The target is an endonuclease from Gammaproteobacteria.

Target sequence: MFIKDIDFQVSFSDFSEKHYKKRFQKKYTKEWAITEKAIIESLKRVYRLKDTDRLDCIKFCEPYGLFKFDFAVAGTQKSPKKSGNRIILFLDNEKENIDVLLIYHKDDLEKRRSETEAWKYLIKNNFPTIWKNIFNSHDNP

Starting nanobody, numbered sequentially along the chain: DVQLQESGGGLVQAGGSLRLSCAASGSTSSIYSAGWWRQAPGKEREFVARIYFIGITDLADSVKGRFTISIDSAENTLALQMNRLKPEDTAVYYCFARGKRDYWGQGTQVTVSS

A model of the two together, with the target as the first chain:
Amino acid sequence: MFIKDIDFQVSFSDFSEKHYKKRFQKKYTKEWAITEKAIIESLKRVYRLKDTDRLDCIKFCEPYGLFKFDFAVAGTQKSPKKSGNRIILFLDNEKENIDVLLIYHKDDLEKRRSETEAWKYLIKNNFPTIWKNIFNSHDNP
Amino acid sequence: DVQLQESGGGLVQAGGSLRLSCAASGSTSSIYSAGWWRQAPGKEREFVARIYFIGITDLADSVKGRFTISIDSAENTLALQMNRLKPEDTAVYYCFARGKRDYWGQGTQVTVSS
């Protein structure tokens, strides 16, 4: 393969742990552990997601990418796309790492802003280095 | 080390098409992006197209809608499909790959006559 399929190391940021403990773990006490494991396994093999509707590229600024990922909670009757559940993740091709930055339901974000405005505000304020690398960088070849 | 070899260059009339190919050989497999750059005589080398890990593509504005970049997994080659060619597309086209290091091909000449 000219470009190799590479497994990524997946981690959750402290910010995402704090937020999803507060909302998803409380709401889905029995199902979240299985759901989290499925999320990690899906993102570990992110190269398999490229031909699916579960992963959308927000912006790619080599070697970095910011993506939105749809997921369903185990035992619910909704597809990932229809669930309203979203992850914002940061991908580093050089380190082969994925950092989960935000985990939310689209209806649980601040109502005075669009979904996009709300998660951009959270990323800019809580992950300023990632924000700079993705939105302010012009250093690619 | 990775070695890149371009093929498919040549002479074509304006409005015509060419398909460039780039084969990779050697020991490394850590490449996460690959693409094409070009250089016309007396000009600086300029970006044409690239494909990233996961299939995301990026094209220079001057070639959008005319050029398509892809990876042929069966042949393990990087391809550049160039349609509706113009005389200003005349250049040496270089295959480029990025991983732990940057790799450049030797270049292939594309000449578009009016």

All structures and outcomes described here are computational predictions, with no experimental testing behind them.

## Candidate 1

Y32W/I51W/F53W/R98Y ranks far worse than the starting design, which remains the running best. In the starting nanobody, CDR1 residue Y32 lies against target E62, P63, N93 and E94, while CDR2 residue F53 fits among target I3, F8, V46, L91 and N93. Binder I51 grazes target I3, and R98 in CDR3 rests on target P141. The candidate has no reliable pose. Three tryptophans may crowd the site, but their effects cannot be separated.

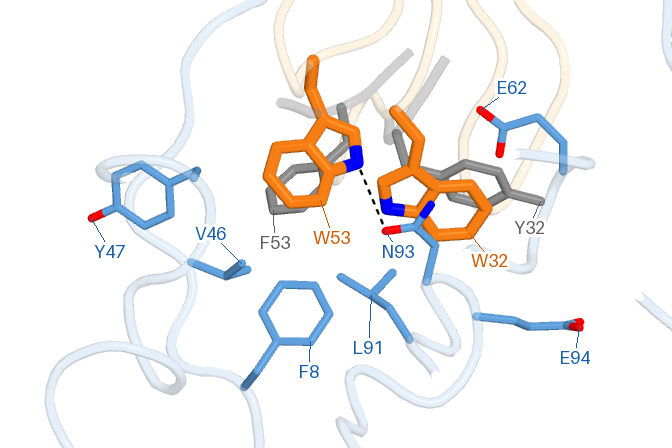
F53W and Y32W, with old side chains in gray, new ones in orange and target residues, including F8, V46, E62 and N93, in blue. Here and below, any dashes link polar atoms that lie close in one sampled model; the text counts only contacts that most of the models share.

## Candidate 2

S29Q/I31W/Y32E/I54D scores far below the running best. Binder S29 and I31 originally only brush the target's N-terminal segment, whereas I54 in CDR2 sits against target K50 and F67. The candidate cannot be placed with confidence. The new acids are plausible causes, since one faces target E62 and E94 and the other replaces a hydrophobic contact.

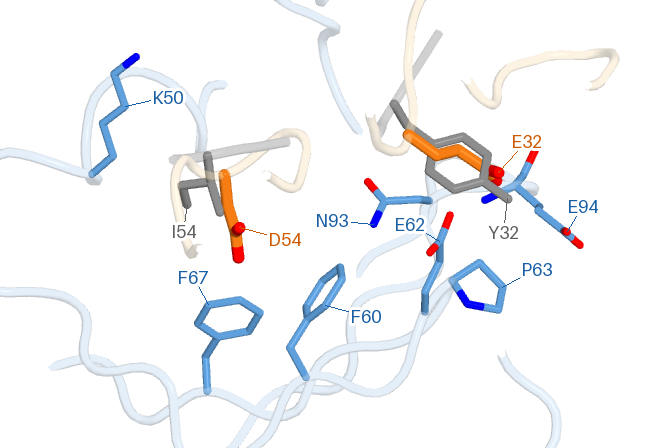
Y32E and I54D overlaid on the earlier pose, near target K50, E62, F67 and E94.

## Candidate 3

R98N alone is predicted to impair binding severely. Asparagine is shorter than the arginine that reaches target P141 and lacks its positive charge. No dependable pose results, and the P141 contact by itself does not explain so large a drop.

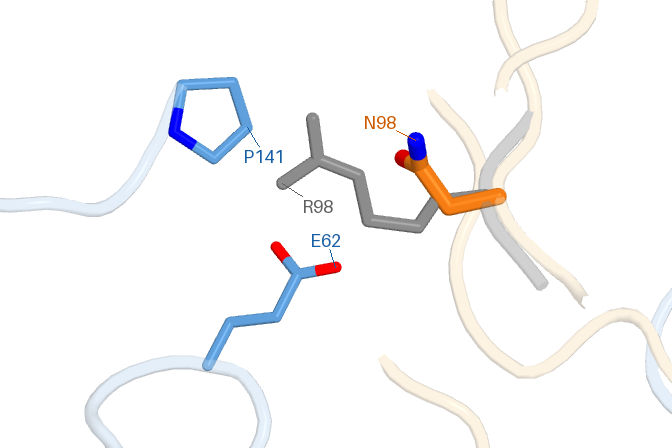
R98N superimposed on the earlier pose, with target E62 and P141.

## Candidate 4

S33T ranks about level with the running best and is not kept. Binder S33, in CDR1, hydrogen-bonds to target E62. Threonine retains the hydroxyl and the bond, and its added packing against E62 brings no evident benefit.

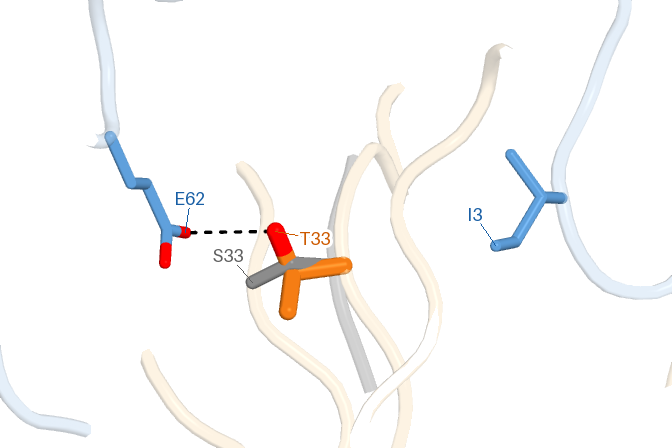
S33T beside target I3 and E62.

## Candidate 5

With Y52R/I54D/I56M/R98I, the nanobody is expected to be a much weaker binder. Its original Y52, I54 and I56 together cover a largely hydrophobic patch around target C57, F60 and F67. Two charged side chains probably suit that patch poorly, although the candidate has no trustworthy pose and also gives up R98.

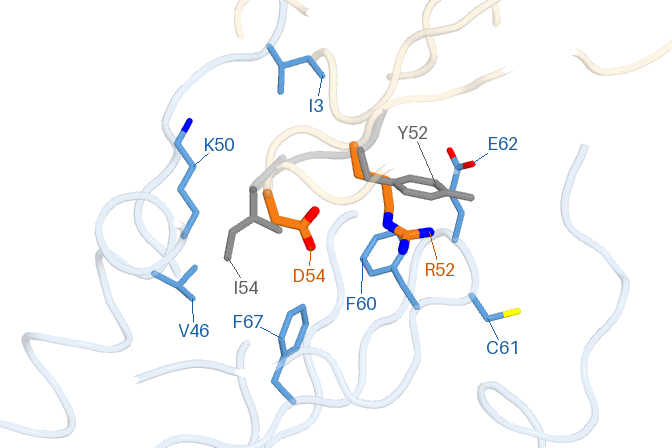
Y52R and I54D laid onto the earlier pose, near target K50, F60, E62 and F67.

## Candidate 6

Y32N ranks far worse than the running best. The tyrosine offers a broad surface to target E62, P63, N93 and E94, and with asparagine the binding position becomes uncertain. A small amide probably cannot span the same area.

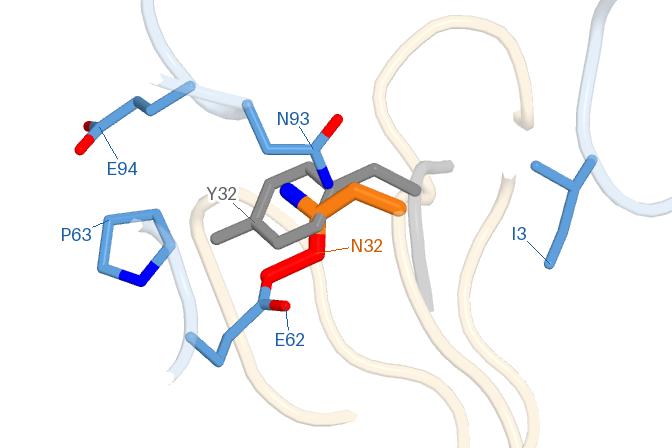
Y32N with target E62, P63, N93 and E94.

## Candidate 7

S33Y scores below the running best. No reliable pose remains to show the hydrogen bond to target E62. Because threonine is tolerated here, the likely problem is size: tyrosine carries its hydroxyl much farther from the backbone, on a rigid ring.

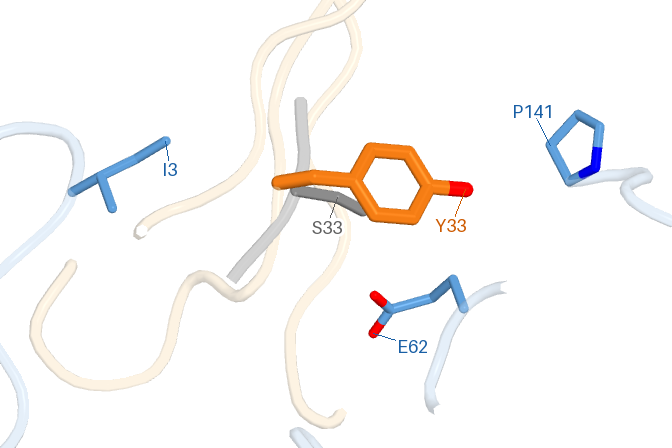
S33Y near target I3, E62 and P141.

## Candidate 8

R50L is predicted to impair binding. Binder R50, in CDR2, forms a salt bridge with target E62, and leucine can offer that carboxylate neither a charge nor a hydrogen bond. The missing polar partner may explain why the candidate finds no well-defined pose.

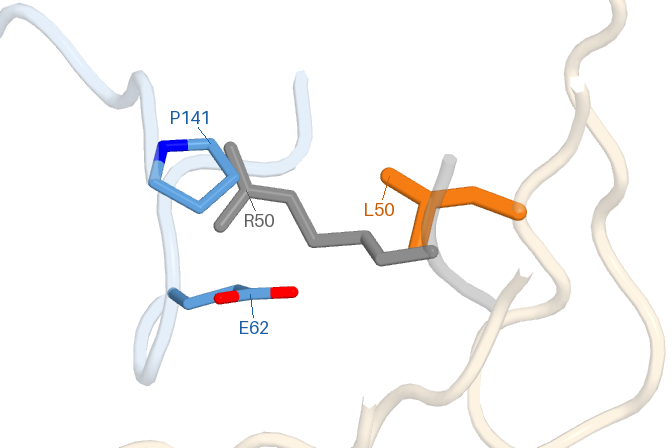
R50L with target E62 and P141.

## Candidate 9

The single change I54S ranks worse than the running best. Isoleucine lies against target K50 and F67, whereas the serine variant cannot be positioned reliably. A small polar side chain probably leaves too much of this nonpolar surface uncovered.

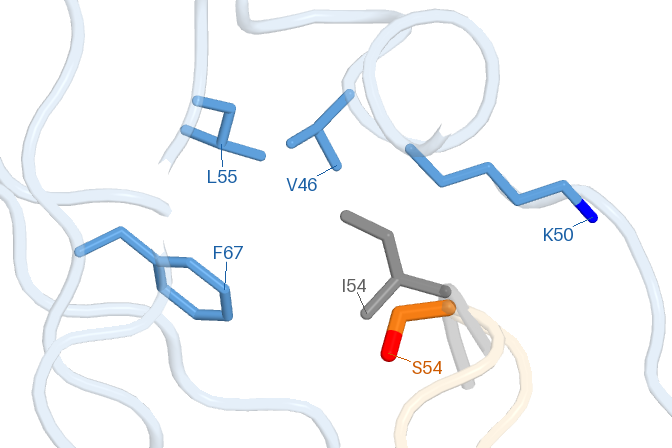
I54S overlaid on the earlier pose, among target V46, K50, L55 and F67.

## Candidate 10

S33G/R50V/Y52L/A97S scores far below the running best. It removes the side chains that supply both the hydrogen bond and the salt bridge to target E62, and replaces the ring lying on target F60 and E62. Binder A97, in CDR3, only skims target F2. Leaving E62 without partners is a plausible cause, but there is no dependable pose to confirm it.

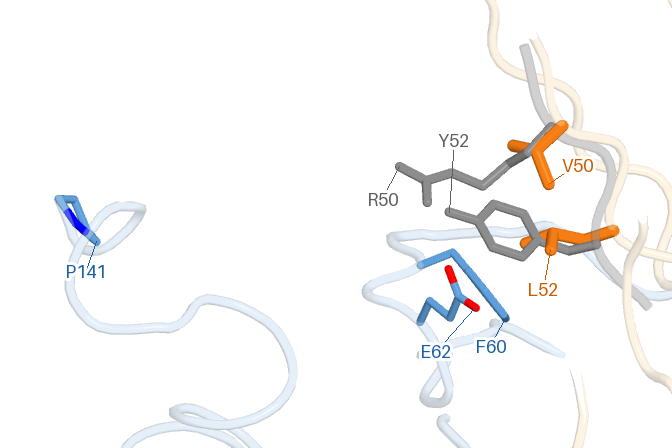
Y52L and R50V beside target F60, E62 and P141.

## Candidate 11

A34L/I51F/I54D/A97F is expected to be a far weaker binder. In the running best, binder A34 joins framework residues C22, A24 and L78 around target F2, with binder A97 at the margin. Enlarging both alanines may crowd that ring. The pose is uncertain, however, and I51F or I54D could also be responsible.

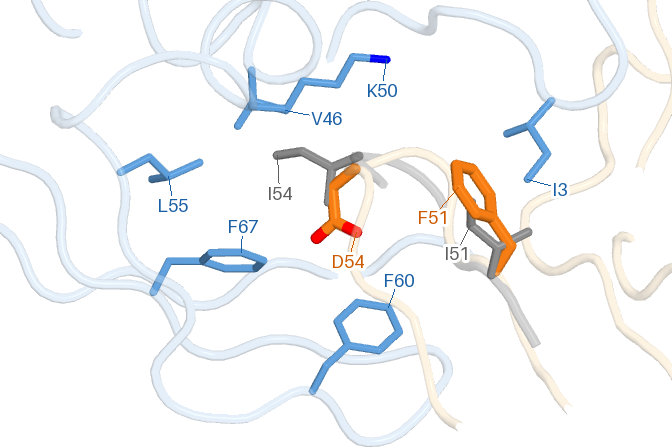
I54D and I51F superimposed on the earlier pose, near target I3, K50 and F67.

## Candidate 12

S33W/I51V/Y52N/R98Y ranks much worse than the running best. The original side chains meet target E62, F60 and P141 and lightly touch target I3, while the new contacts cannot be assigned. Bulk at binder position 33 and loss of R98 each echo an unfavorable single change, so both may contribute.

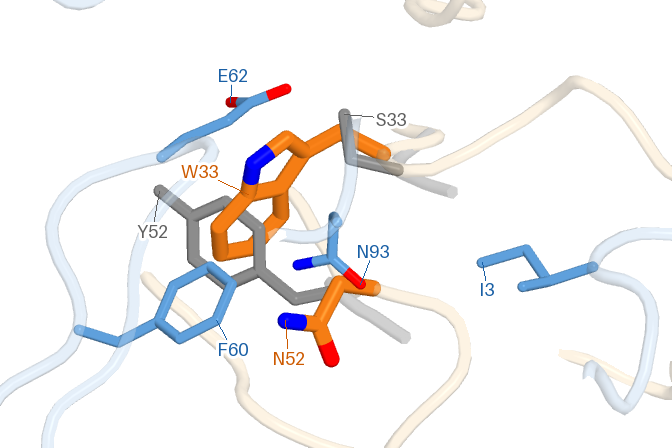
Y52N and S33W laid onto the earlier pose, with target I3, F60, E62 and N93.

## Candidate 13

Together, I31G/I51F/I54D/R98K are predicted to impair binding greatly. Binder I31 and I51 make only marginal contacts near the target's N-terminus, while I54 and R98 are more closely engaged. No reliable pose emerges even though lysine preserves the charge at position 98, but the other changes prevent a verdict on lysine itself.

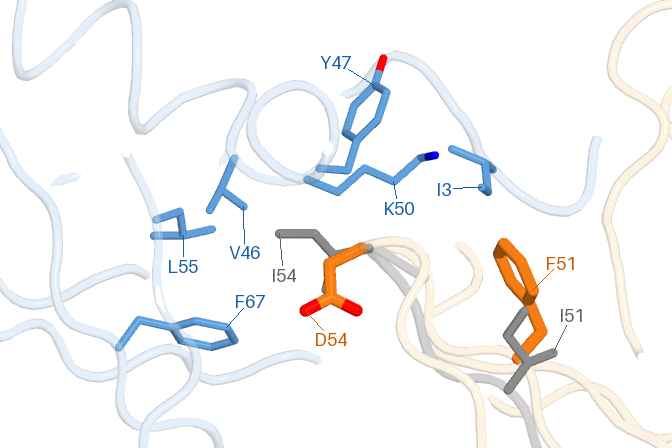
I54D and I51F near target I3, V46, Y47, K50 and F67.

## Candidate 14

On its own, I54D scores far below the running best. Aspartate might seem a natural partner for target K50, yet no convincing pose replaces the isoleucine's packing on K50 and F67. The drop exceeds that of I54S, suggesting that burying a charge adds to the cost of losing hydrophobic contact. This change could by itself account for the outcomes of candidates 2, 5, 11 and 13.

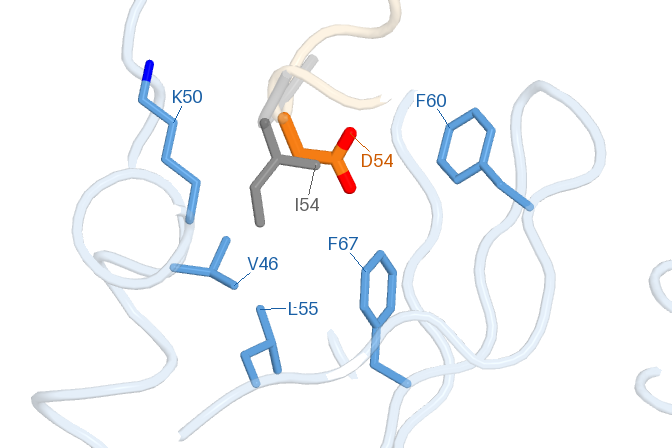
I54D overlaid on the earlier pose, among target V46, K50, L55, F60 and F67.

## Candidate 15

I54L ranks better and becomes the running best. Leucine keeps the contacts with target K50 and F67 and also reaches target V46 and Y47. It is the same size as isoleucine but branches farther from the backbone, which may fit this hollow better. Taken with the serine and aspartate results, this points to a hydrophobic preference at binder position 54.

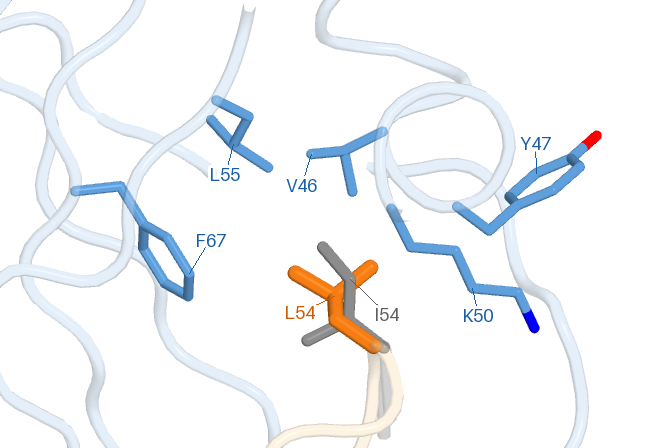
I54L among target V46, Y47, K50, L55 and F67.

## Candidate 16

Added to I54L, Y52A is predicted to improve binding and is carried forward. The tyrosine lies against target F60 and E62, whereas alanine touches only F60. Elsewhere, binder R50 gains packing on target F60 and P141, and binder framework residue F47 now meets P141 too. Removing the ring may let neighboring side chains settle closer to the target.

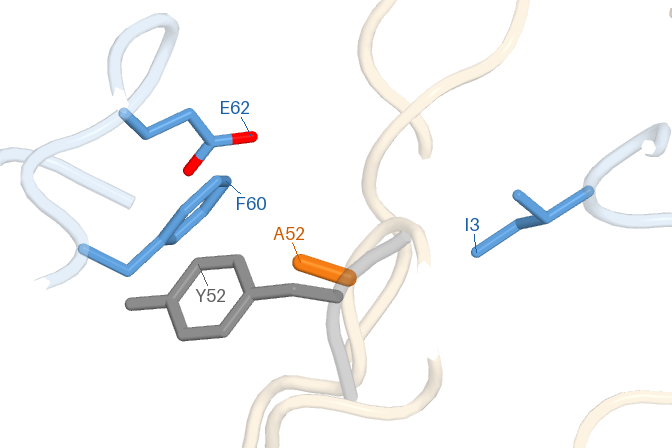
Y52A beside target I3, F60 and E62.

## Candidate 17

R50W/L54I/I56V/D58K scores above the running best and replaces it. Binder position 50 gives up salt bridges with target E62 and D139, but the tryptophan hydrogen-bonds to E62 and lies against target F60, E62, N140 and P141. Unlike the leucine tried earlier, it therefore still offers E62 a polar partner. Binder D58 sits near the like-charged target D139, and lysine removes that presumed repulsion while touching target P141 and hydrogen-bonding to its backbone.

The restored binder I54 contacts target V46, Y47, F60 and F67, exchanging K50 for F60, and binder V56 keeps target F60 while trading F67 for C57. Elsewhere, binder S29 and Y32 gain contacts with target K4, and binder F53 with target F2. Binder Y32 loses a hydrogen bond to target E94, and binder W37 and F53 lose contact with target P141 and I6, respectively. No single change can be credited with the gain.

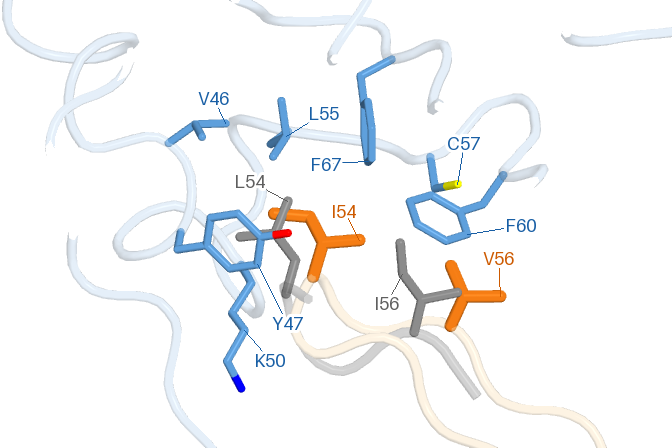
L54I and I56V with target V46, Y47, C57, F60 and F67.

## Candidate 18

T28V/S30R/F53M/R98T ranks far worse than the running best and is discarded. Binder R30 makes many contacts that serine lacks, including hydrogen bonds to target Y47 and N93 and a salt bridge with target E96. Binder position 28 swaps packing on target M1 for a backbone hydrogen bond to target K4, as binder S29 loses its own.

Meanwhile, M53 retains target F2 and Y47 but not I3, and T98 only grazes target E62, with which R98 forms a salt bridge in the running best. Binder W50 also loses its packing on E62. These losses appear to outweigh the new contacts, in line with R98N, although this candidate does not isolate the cause.

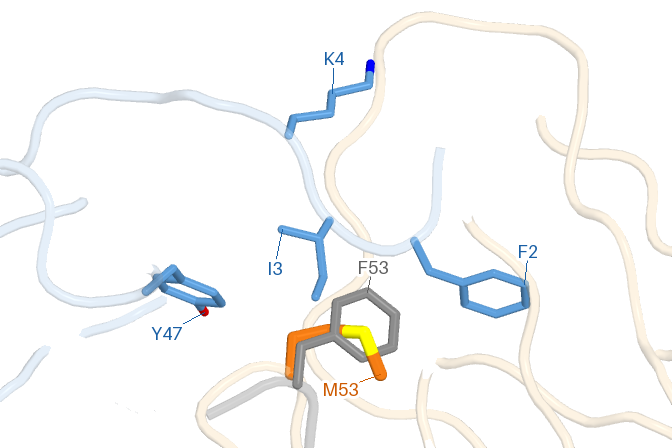
F53M near target F2, I3, K4 and Y47.

## Final design

Candidate 17 is the best overall and ranks far better than the start. Its net changes are R50W/Y52A/I56V/D58K, all in CDR2, with position 54 back at isoleucine.

Final sequence: DVQLQESGGGLVQAGGSLRLSCAASGSTSSIYSAGWWRQAPGKEREFVAWIAFIGVTKLADSVKGRFTISIDSAENTLALQMNRLKPEDTAVYYCFARGKRDYWGQGTQVTVSS

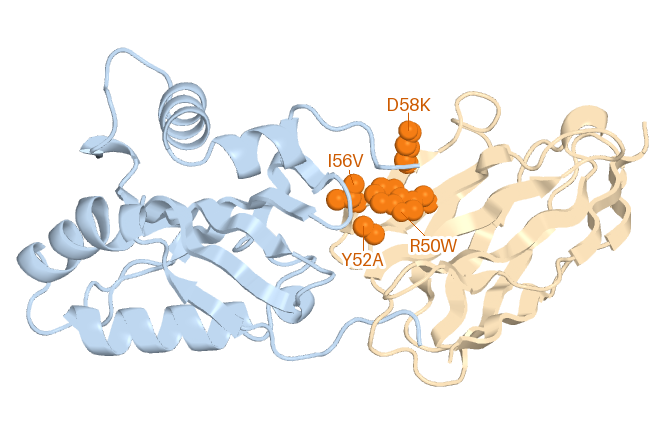
The final complex, with the target in pale blue, the binder in pale orange and side chains that differ from the start as orange spheres.

## What the target wants

The predictions favor a hydrophobic CDR2 surface against target V46, Y47, C57, F60 and F67. That means isoleucine or leucine at binder position 54, a branched nonpolar residue at 56, and alanine rather than tyrosine at 52. The best design also retains binder F53 against target F2, I3 and Y47, binder Y32 across target P63, N93 and E94, and a small A34 where the framework surrounds target F2.

Target E62 appears to need polar partners: serine or threonine at binder position 33, a hydrogen-bond donor such as arginine or tryptophan at 50, and arginine at 98. Binder W50 and K58 suit the target's C-terminal tail, though they are favored only as part of a combination.

The predictions argue against serine and especially aspartate at binder position 54, a bulky ring at 33, leucine at 50, and shortening Y32 or R98 to asparagine. Extra contacts elsewhere are not expected to make up reliably for disturbing these positions.